Editing a nanobody against a bacteriocin immunity protein

The target is a bacteriocin immunity protein, or possibly one domain of it, from the Rhizobium/Agrobacterium group.

Target sequence: MMADDSAKSRLKDLIKKLVAVPDTEEELDKITDEINDLSPDSAWSNYIFYSTEFENADGDIDVDRVIEQIYKNKSIIL

Starting nanobody: EVQLVESGGGVVQPGGSLRLSCVASRITYSTHIMAWYRQTPGNQRDWLATIRRGGRTKYADSVKGRFTVSRDNAKNTVYLQMNSLRPEDTALYYCRDLGNDYWGQGTLVTVSS

A model of the two together, with the target as the first chain:
């Protein structure tokens, strides 16, 4: 859906902020809550924090690949 | 679920050093991002340092050059080496696994003469 492009862009921005580590606990919680609201894949945090599959050569998270994974499973999620 | 245990806090004189440890249990992975925070009474927890699984670090300006974060992925342990301690470093120090929104119980550092 074309409406998903806006949500995908927002989700990408939120994940970028999350992995850069917000300065405050409140900001971290707010970002996490919004990701949970927007993500069609409830396992999104596993791709970021508990997998080596989505790390680039620098050891950083490849956010584009995480987003691809989140939307790959979109139609399967109940 | 991850359980975090901080240790190494204590009372030191200004200019002294302490090394804090944070051990994570329930280990099937080295958590990608671990962070250190500290809290004084009446204030929110302030971010101090972050360390990634690959070892890359980032520091808040207030501690840069004095504090060093490191990790031993085989032991699922993160360390905070604190040098040149000042009275304003007195706080409850926490580690956090950013993937699980879990905090340890904290370890108290008191810097006073």
């Amino acid at each position: 859906m074309m409406a998903d492009d806006s949500a995908k862009s927002r989700l990408k921005d939120l994940i970028k902020k999350l992995v850069a580590v917000p300065d405050t606990e409140e900001e971290l919680d707010k970002i996490t809550d919004e990701i949970n609201d927007l993500s069609p894949d409830s396992a999104w945090s596993n791709y970021i924090f508990y997998s080596t599959e989505f790390e680039n050569a620098d050891g950083d998270i490849d956010v584009d690949r995480v987003i691809e994974q989140i939307y790959k499973n979109k139609s399967i999620i109940l | 679920e991850v359980q975090l245990v901080e240790s190494g806090g204590g009372v030191v004189q200004p200019g002294g050093s302490l090394r804090l440890s944070c051990v994570a249990s329930r280990i099937t992975y080295s958590t990608h991002i671990m962070a250190w925070y500290r809290q004084t009474p009446g204030n929110q927890r302030d971010w101090l340092a972050t360390i990634r699984r690959g070892g890359r670090t980032k520091y808040a300006d207030s501690v840069k050059g004095r504090f060093t974060v490191s990790r031993d992925n085989a032991k699922n342990t993160v360390y905070l080496q604190m040098n040149s301690l000042r009275p304003e470093d007195t706080a409850l120090y926490y580690c956090r696994d950013l993937g699980n929104d879990y905090w340890g119980q904290g370890t108290l550092v008191t810097v006073s003469s």

The site on the target combines hydrophobic residues (V19, V21, F49, Y50, I61) with acidic ones (E25, D29, E55, D58, D60). Numbering is sequential along each chain and follows no antibody scheme. All structures and effects on binding here are computed estimates, not measurements. Each step edits the current lead, the best design so far, beginning with the starting nanobody.

1. Binder H32, in CDR1, shares a backbone hydrogen bond with target F49, rests against F49, E55 and I61, and hydrogen-bonds to E55. Does H32S sacrifice binding strength? Prediction: Yes, modelled strength drops. The variant has no reliable pose, but serine is probably too small to fill the ring's place.

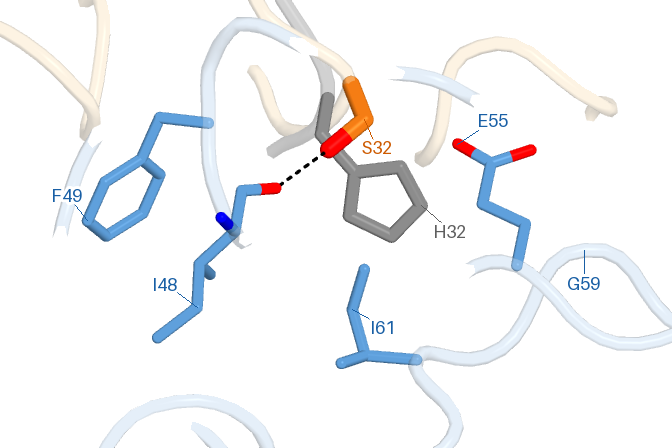
H32S, with the old side chain gray, the new one orange, and target residues including F49, E55 and I61 blue. Only one of the repeated predictions is pictured each time, with dashes for its possible hydrogen bonds; the text goes by what most predictions agree on, which may be fewer bonds.

2. Binder R56 (CDR2) and R96 (CDR3) form salt bridges with target D60 and D29, respectively. What is the expected effect of R56K/R96Y? Prediction: Essentially none, and the lead stays. Lysine keeps a positive charge and tyrosine gives one up, but the pose is too uncertain to explain the tie.

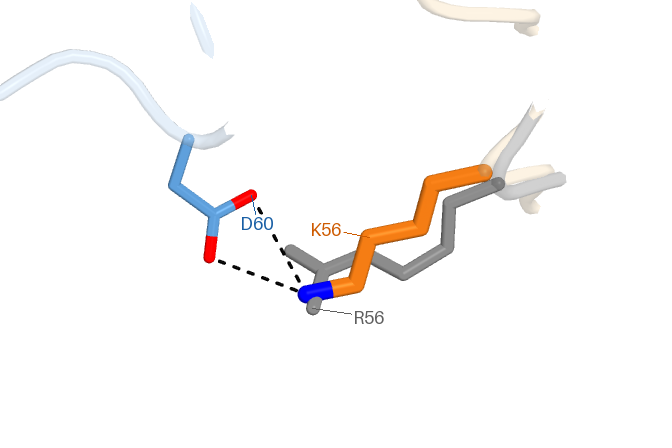
R56K beside target D60.

3. Binder D97, in CDR3, hydrogen-bonds to target Y50. True or false: D97N would outperform the current lead. Prediction: False, it would underperform. Its contacts are unresolved, though a neutral amide may accept the tyrosine's hydrogen bond less well than a carboxylate.

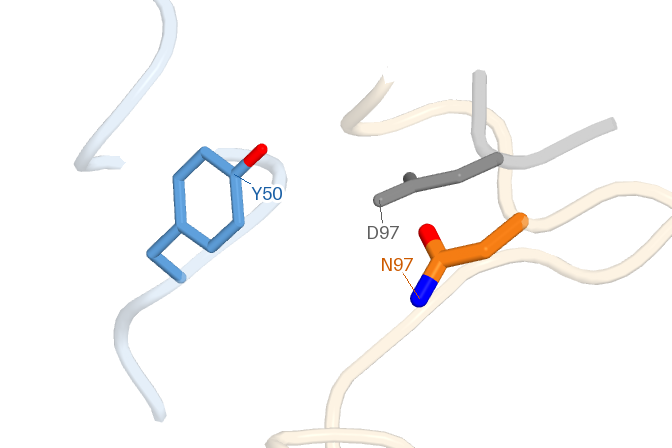
D97N beside target Y50.

4. Binder R96 pairs with target D29, while G99, also in the binder's CDR3, grazes target S45, F49 and Y50. Does R96G/G99Y sacrifice binding strength? Prediction: Yes, binding is expected to weaken. No dependable pose emerges, and either the missing charge or the added bulk could be responsible.

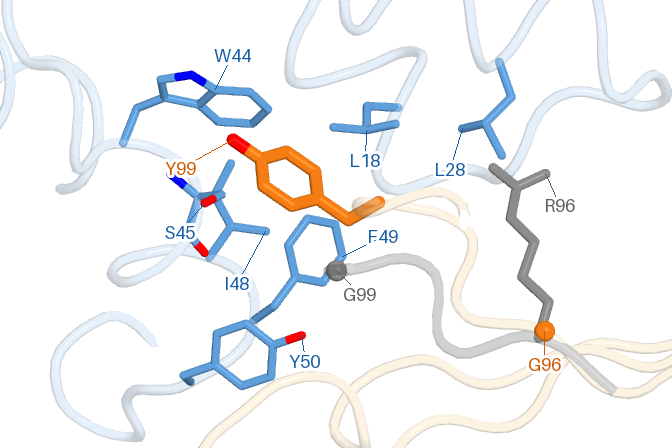
R96G/G99Y laid onto the earlier design's pose, near target S45, F49 and Y50.

5. Binder G99 has no side chain and only brushes target S45, F49 and Y50. What is the expected effect of G99W alone? Prediction: It is expected to diminish binding. The variant cannot be placed reliably; perhaps the indole ring lacks room.

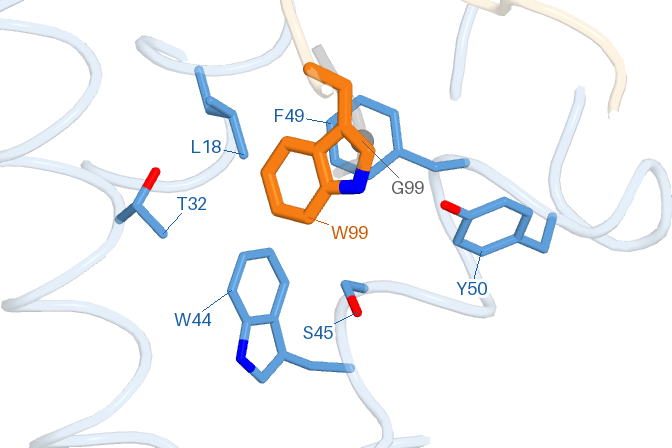
G99W with target W44, S45, F49 and Y50.

6. Binder R53, in CDR2, hydrogen-bonds to the backbone of target F49 and forms a salt bridge with E55. True or false: R53Q would outperform the current lead. Prediction: False, it would do worse. The new contacts are uncertain, but glutamine is shorter and neutral, so it presumably cannot do both jobs.

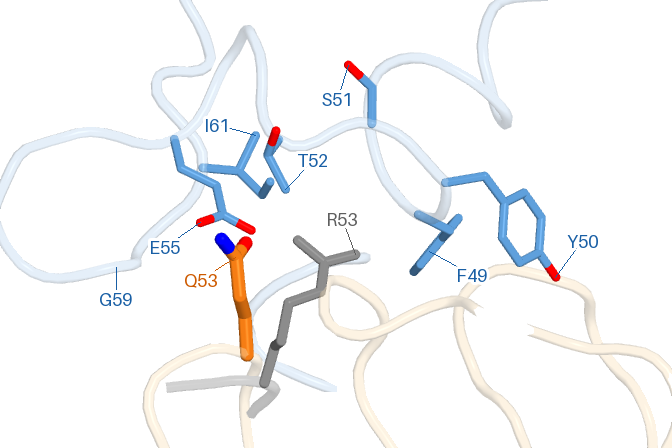
R53Q laid onto the earlier design's pose, near target F49, T52 and E55.

7. Binder G99 skims target S45, F49 and Y50, and binder N100 hydrogen-bonds to that same tyrosine. Does G99W/N100I cost binding strength? Prediction: Yes, computed strength falls, with no trustworthy pose. Isoleucine has no polar side chain for Y50, but G99W already loses alone, so the effect of N100I is unknown.

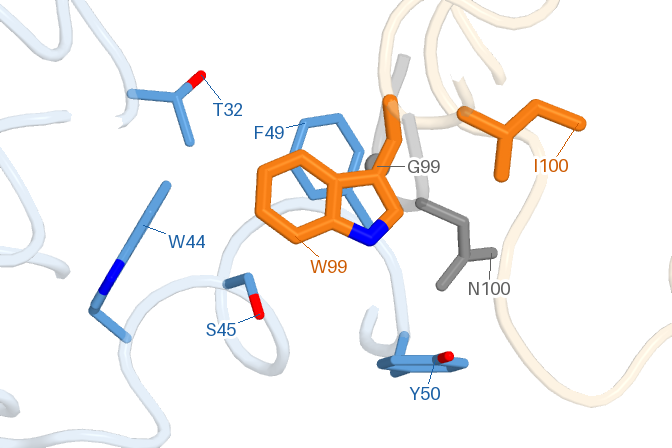
G99W/N100I with target S45, F49 and Y50.

8. Binder S30 (CDR1) lightly touches target F49, and binder L98 (CDR3) nestles against target V21 and F49. What should we expect from S30F/L98I? Prediction: Binding is expected to stay about the same, and neither edit is kept. F30 remains at the edge of target F49, while I98 meets target V21, F49 and now L28. Exchanging similar hydrophobic side chains seems to be tolerated at 98.

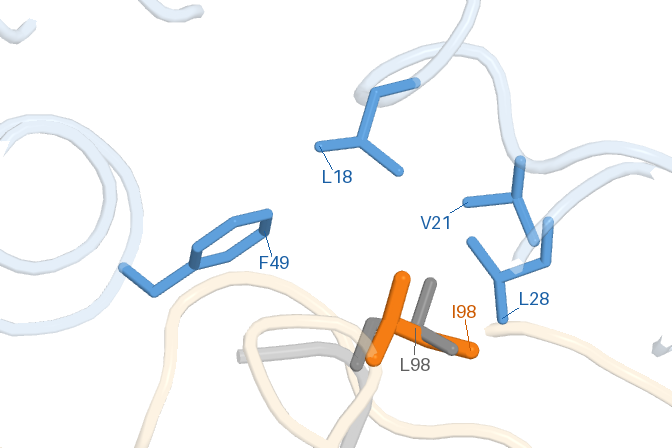
L98I among target L18, V21, L28 and F49.

9. Binder R53 links the target's F49 backbone and E55. True or false: R53Y would outperform the current lead. Prediction: False, it would fall behind. No clear pose is available, but tyrosine, like glutamine, lacks the positive charge that probably suits E55.

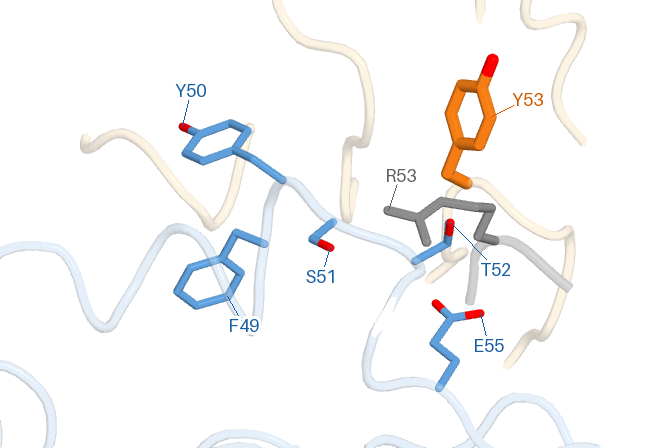
R53Y with target F49, T52 and E55.

10. Binder G99 sits at the fringe of target S45 and the aromatic pair F49 and Y50. Does G99F sacrifice binding strength? Prediction: Yes, predicted strength is lost. The placement is unreliable, and the result suggests that nearby aromatics are no guarantee of space for another ring.

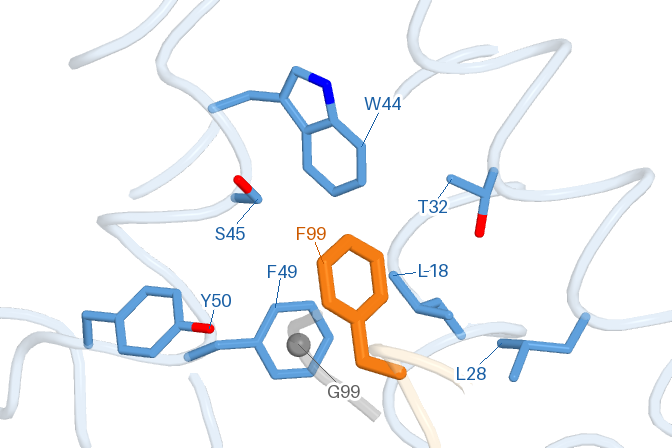
G99F with target W44, S45, F49 and Y50.

11. Binder G99 makes only glancing contact with target S45, F49 and Y50. What is the expected effect of the aliphatic edit G99I? Prediction: Weaker binding is expected, with no settled pose. Since isoleucine loses as the rings do, the loop may need glycine's small size or its backbone freedom.

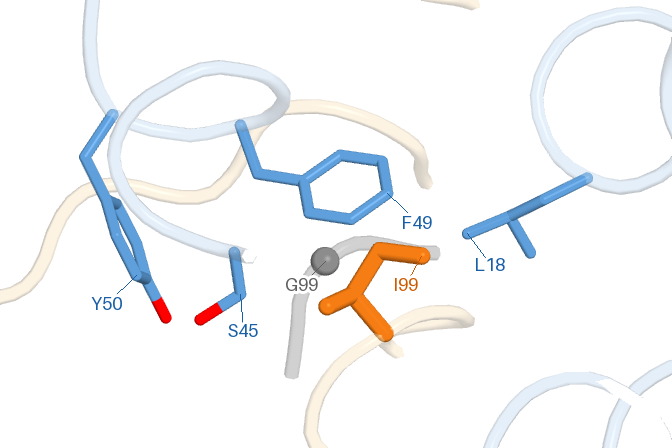
G99I with target L18, S45, F49 and Y50.

12. Binder T50, in CDR2, lies against target V21. True or false: T50N would outperform the current lead. Prediction: True, by a wide margin, and it becomes the current lead. N50 still lies against V21, so its own contact does not explain the gain. Elsewhere, binder Y29, T31 and H32 gain hydrogen bonds to the backbones of target Y50, F49 and G59, respectively. Asparagine may indirectly help CDR1 settle onto the target.

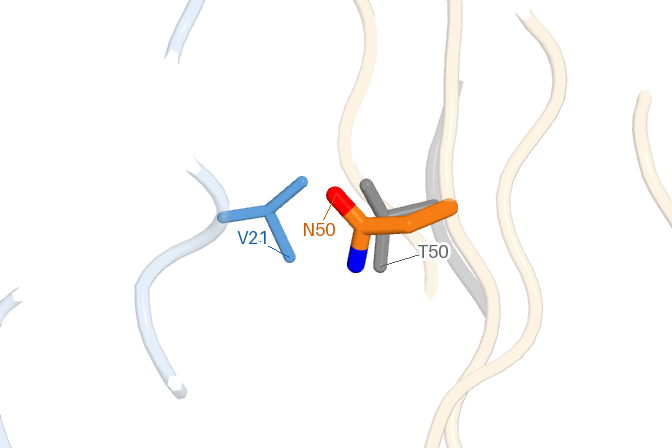
T50N beside target V21.

13. In the T50N lead, binder K58 (CDR2) hydrogen-bonds to the backbone of target A20, and binder G99 still grazes target S45, F49 and Y50. Does K58F/G99W sacrifice binding strength? Prediction: Yes, modelled strength falls sharply, and no credible pose remains. Tryptophan is a suspect from step 5, though K58F may contribute.

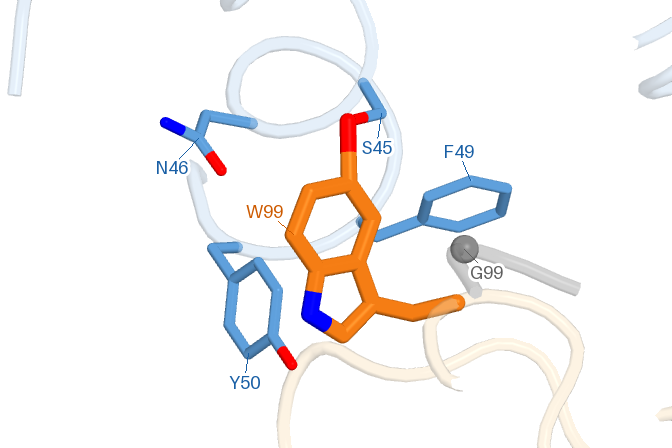
G99W with target S45, N46, F49 and Y50.

14. Binder G54, in CDR2, has no lasting target contact, while binder K58 bonds to the backbone of target A20. What is the expected effect of G54N/K58G? Prediction: It is expected to enhance binding, and both edits join T50N in the current lead. N54 hydrogen-bonds to the backbone of target D58, while G58 gives up the A20 contact. The binder's G99 backbone gains a hydrogen bond to target Y50, binder Y29 loses its bond to that residue's backbone, and binder H32 loses its bond and packing with target E55. The new hold on the target's acidic loop may outweigh these losses, but neither edit is tested alone.

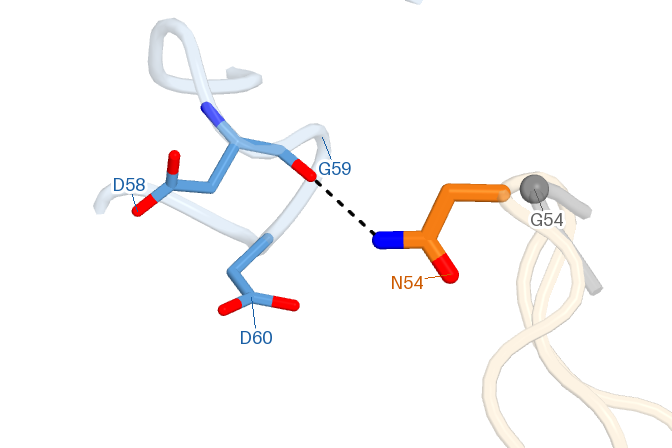
G54N beside target D58, G59 and D60.

15. Binder R53 now leans on target T52 as well as engaging the F49 backbone and E55. True or false: R53T would outperform the current lead. Prediction: False, it would do far worse. Its contacts cannot be assigned, but every replacement tried here loses, suggesting that arginine's reach and charge matter.

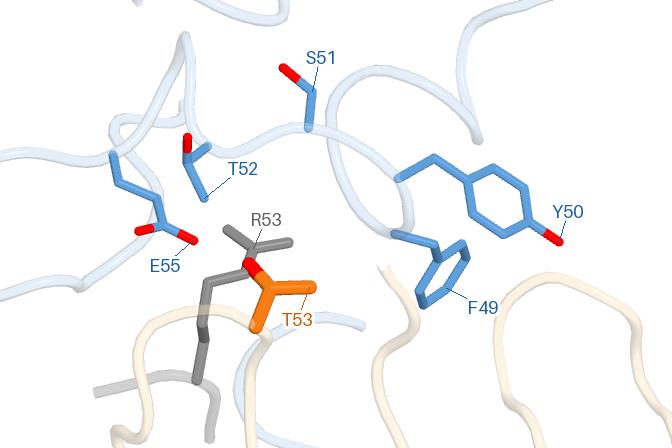
R53T with target F49, T52 and E55.

16. Binder I33 (CDR1) fits against target V19, V21 and F49, and binder R52 (CDR2) hydrogen-bonds to the backbone of target V19. Does I33F/R52H sacrifice binding strength? Prediction: Yes, a large loss is predicted, without a reliable pose. Phenylalanine may crowd the hydrophobic patch, histidine may fall short of V19, or both.

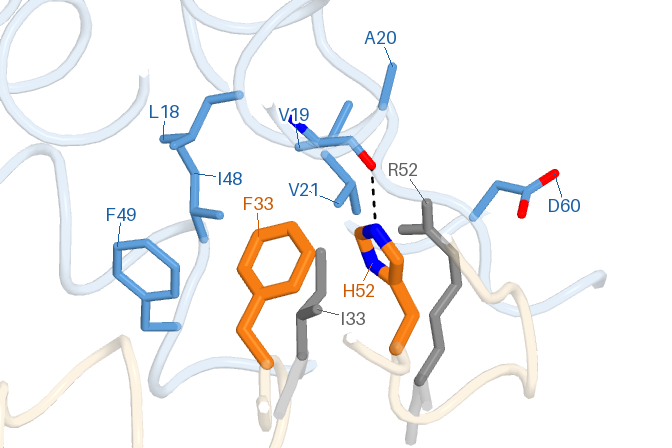
I33F/R52H with target V19, V21, F49 and D60.

17. Binder R52 reaches the backbone of target V19. What is the expected effect of R52T? Prediction: It is expected to diminish binding, so the lead stays. Binder T52 makes no consistent target contact, probably because threonine is too short to span the gap.

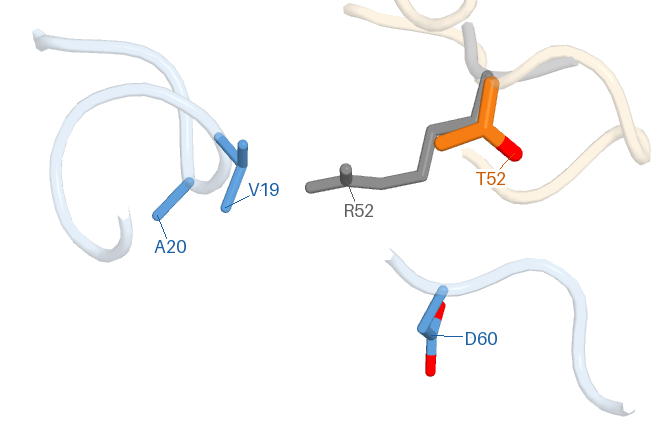
R52T with target V19, A20 and D60.

The best design overall is T50N/G54N/K58G. It is predicted to bind far better than the start, and its interface is modelled with confidence.

Final sequence: EVQLVESGGGVVQPGGSLRLSCVASRITYSTHIMAWYRQTPGNQRDWLANIRRNGRTGYADSVKGRFTVSRDNAKNTVYLQMNSLRPEDTALYYCRDLGNDYWGQGTLVTVSS

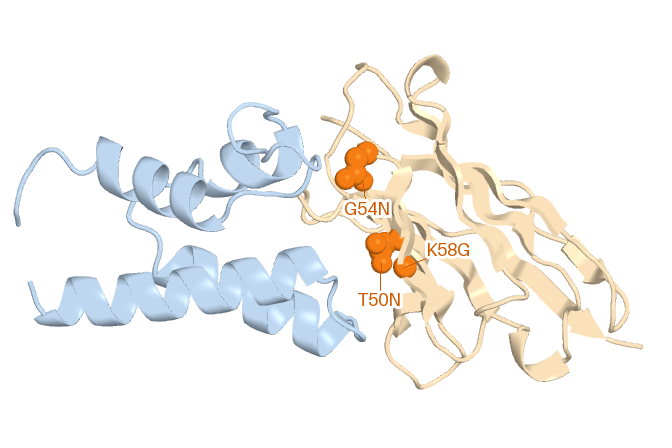
The final complex, with the target pale blue, the binder pale orange and side chains that differ from the start as orange spheres.

The predictions favor a binder that covers the target's V21 and F49 patch with medium-sized aliphatic side chains at 33 and 98, and keeps H32 against target F49 and I61. Around target Y50, they favor the binder's acidic D97 and glycine at 99. Binder framework residues Y37, Q44, R45 and W47 also engage the target from P22 to E26, although no step tests them.

In the binder's CDR2, the predictions favor asparagine at 50, long arginines at 52 and 53 to reach the target's backbone and E55, and N54 together with G58. Binder R56 pairs with target D60, though the tie in step 2 suggests some latitude there. The edits to avoid, by these predictions, are bulky or branched side chains at binder position 99, shorter neutral ones at 52 or 53, shrinking H32 to serine and neutralizing D97.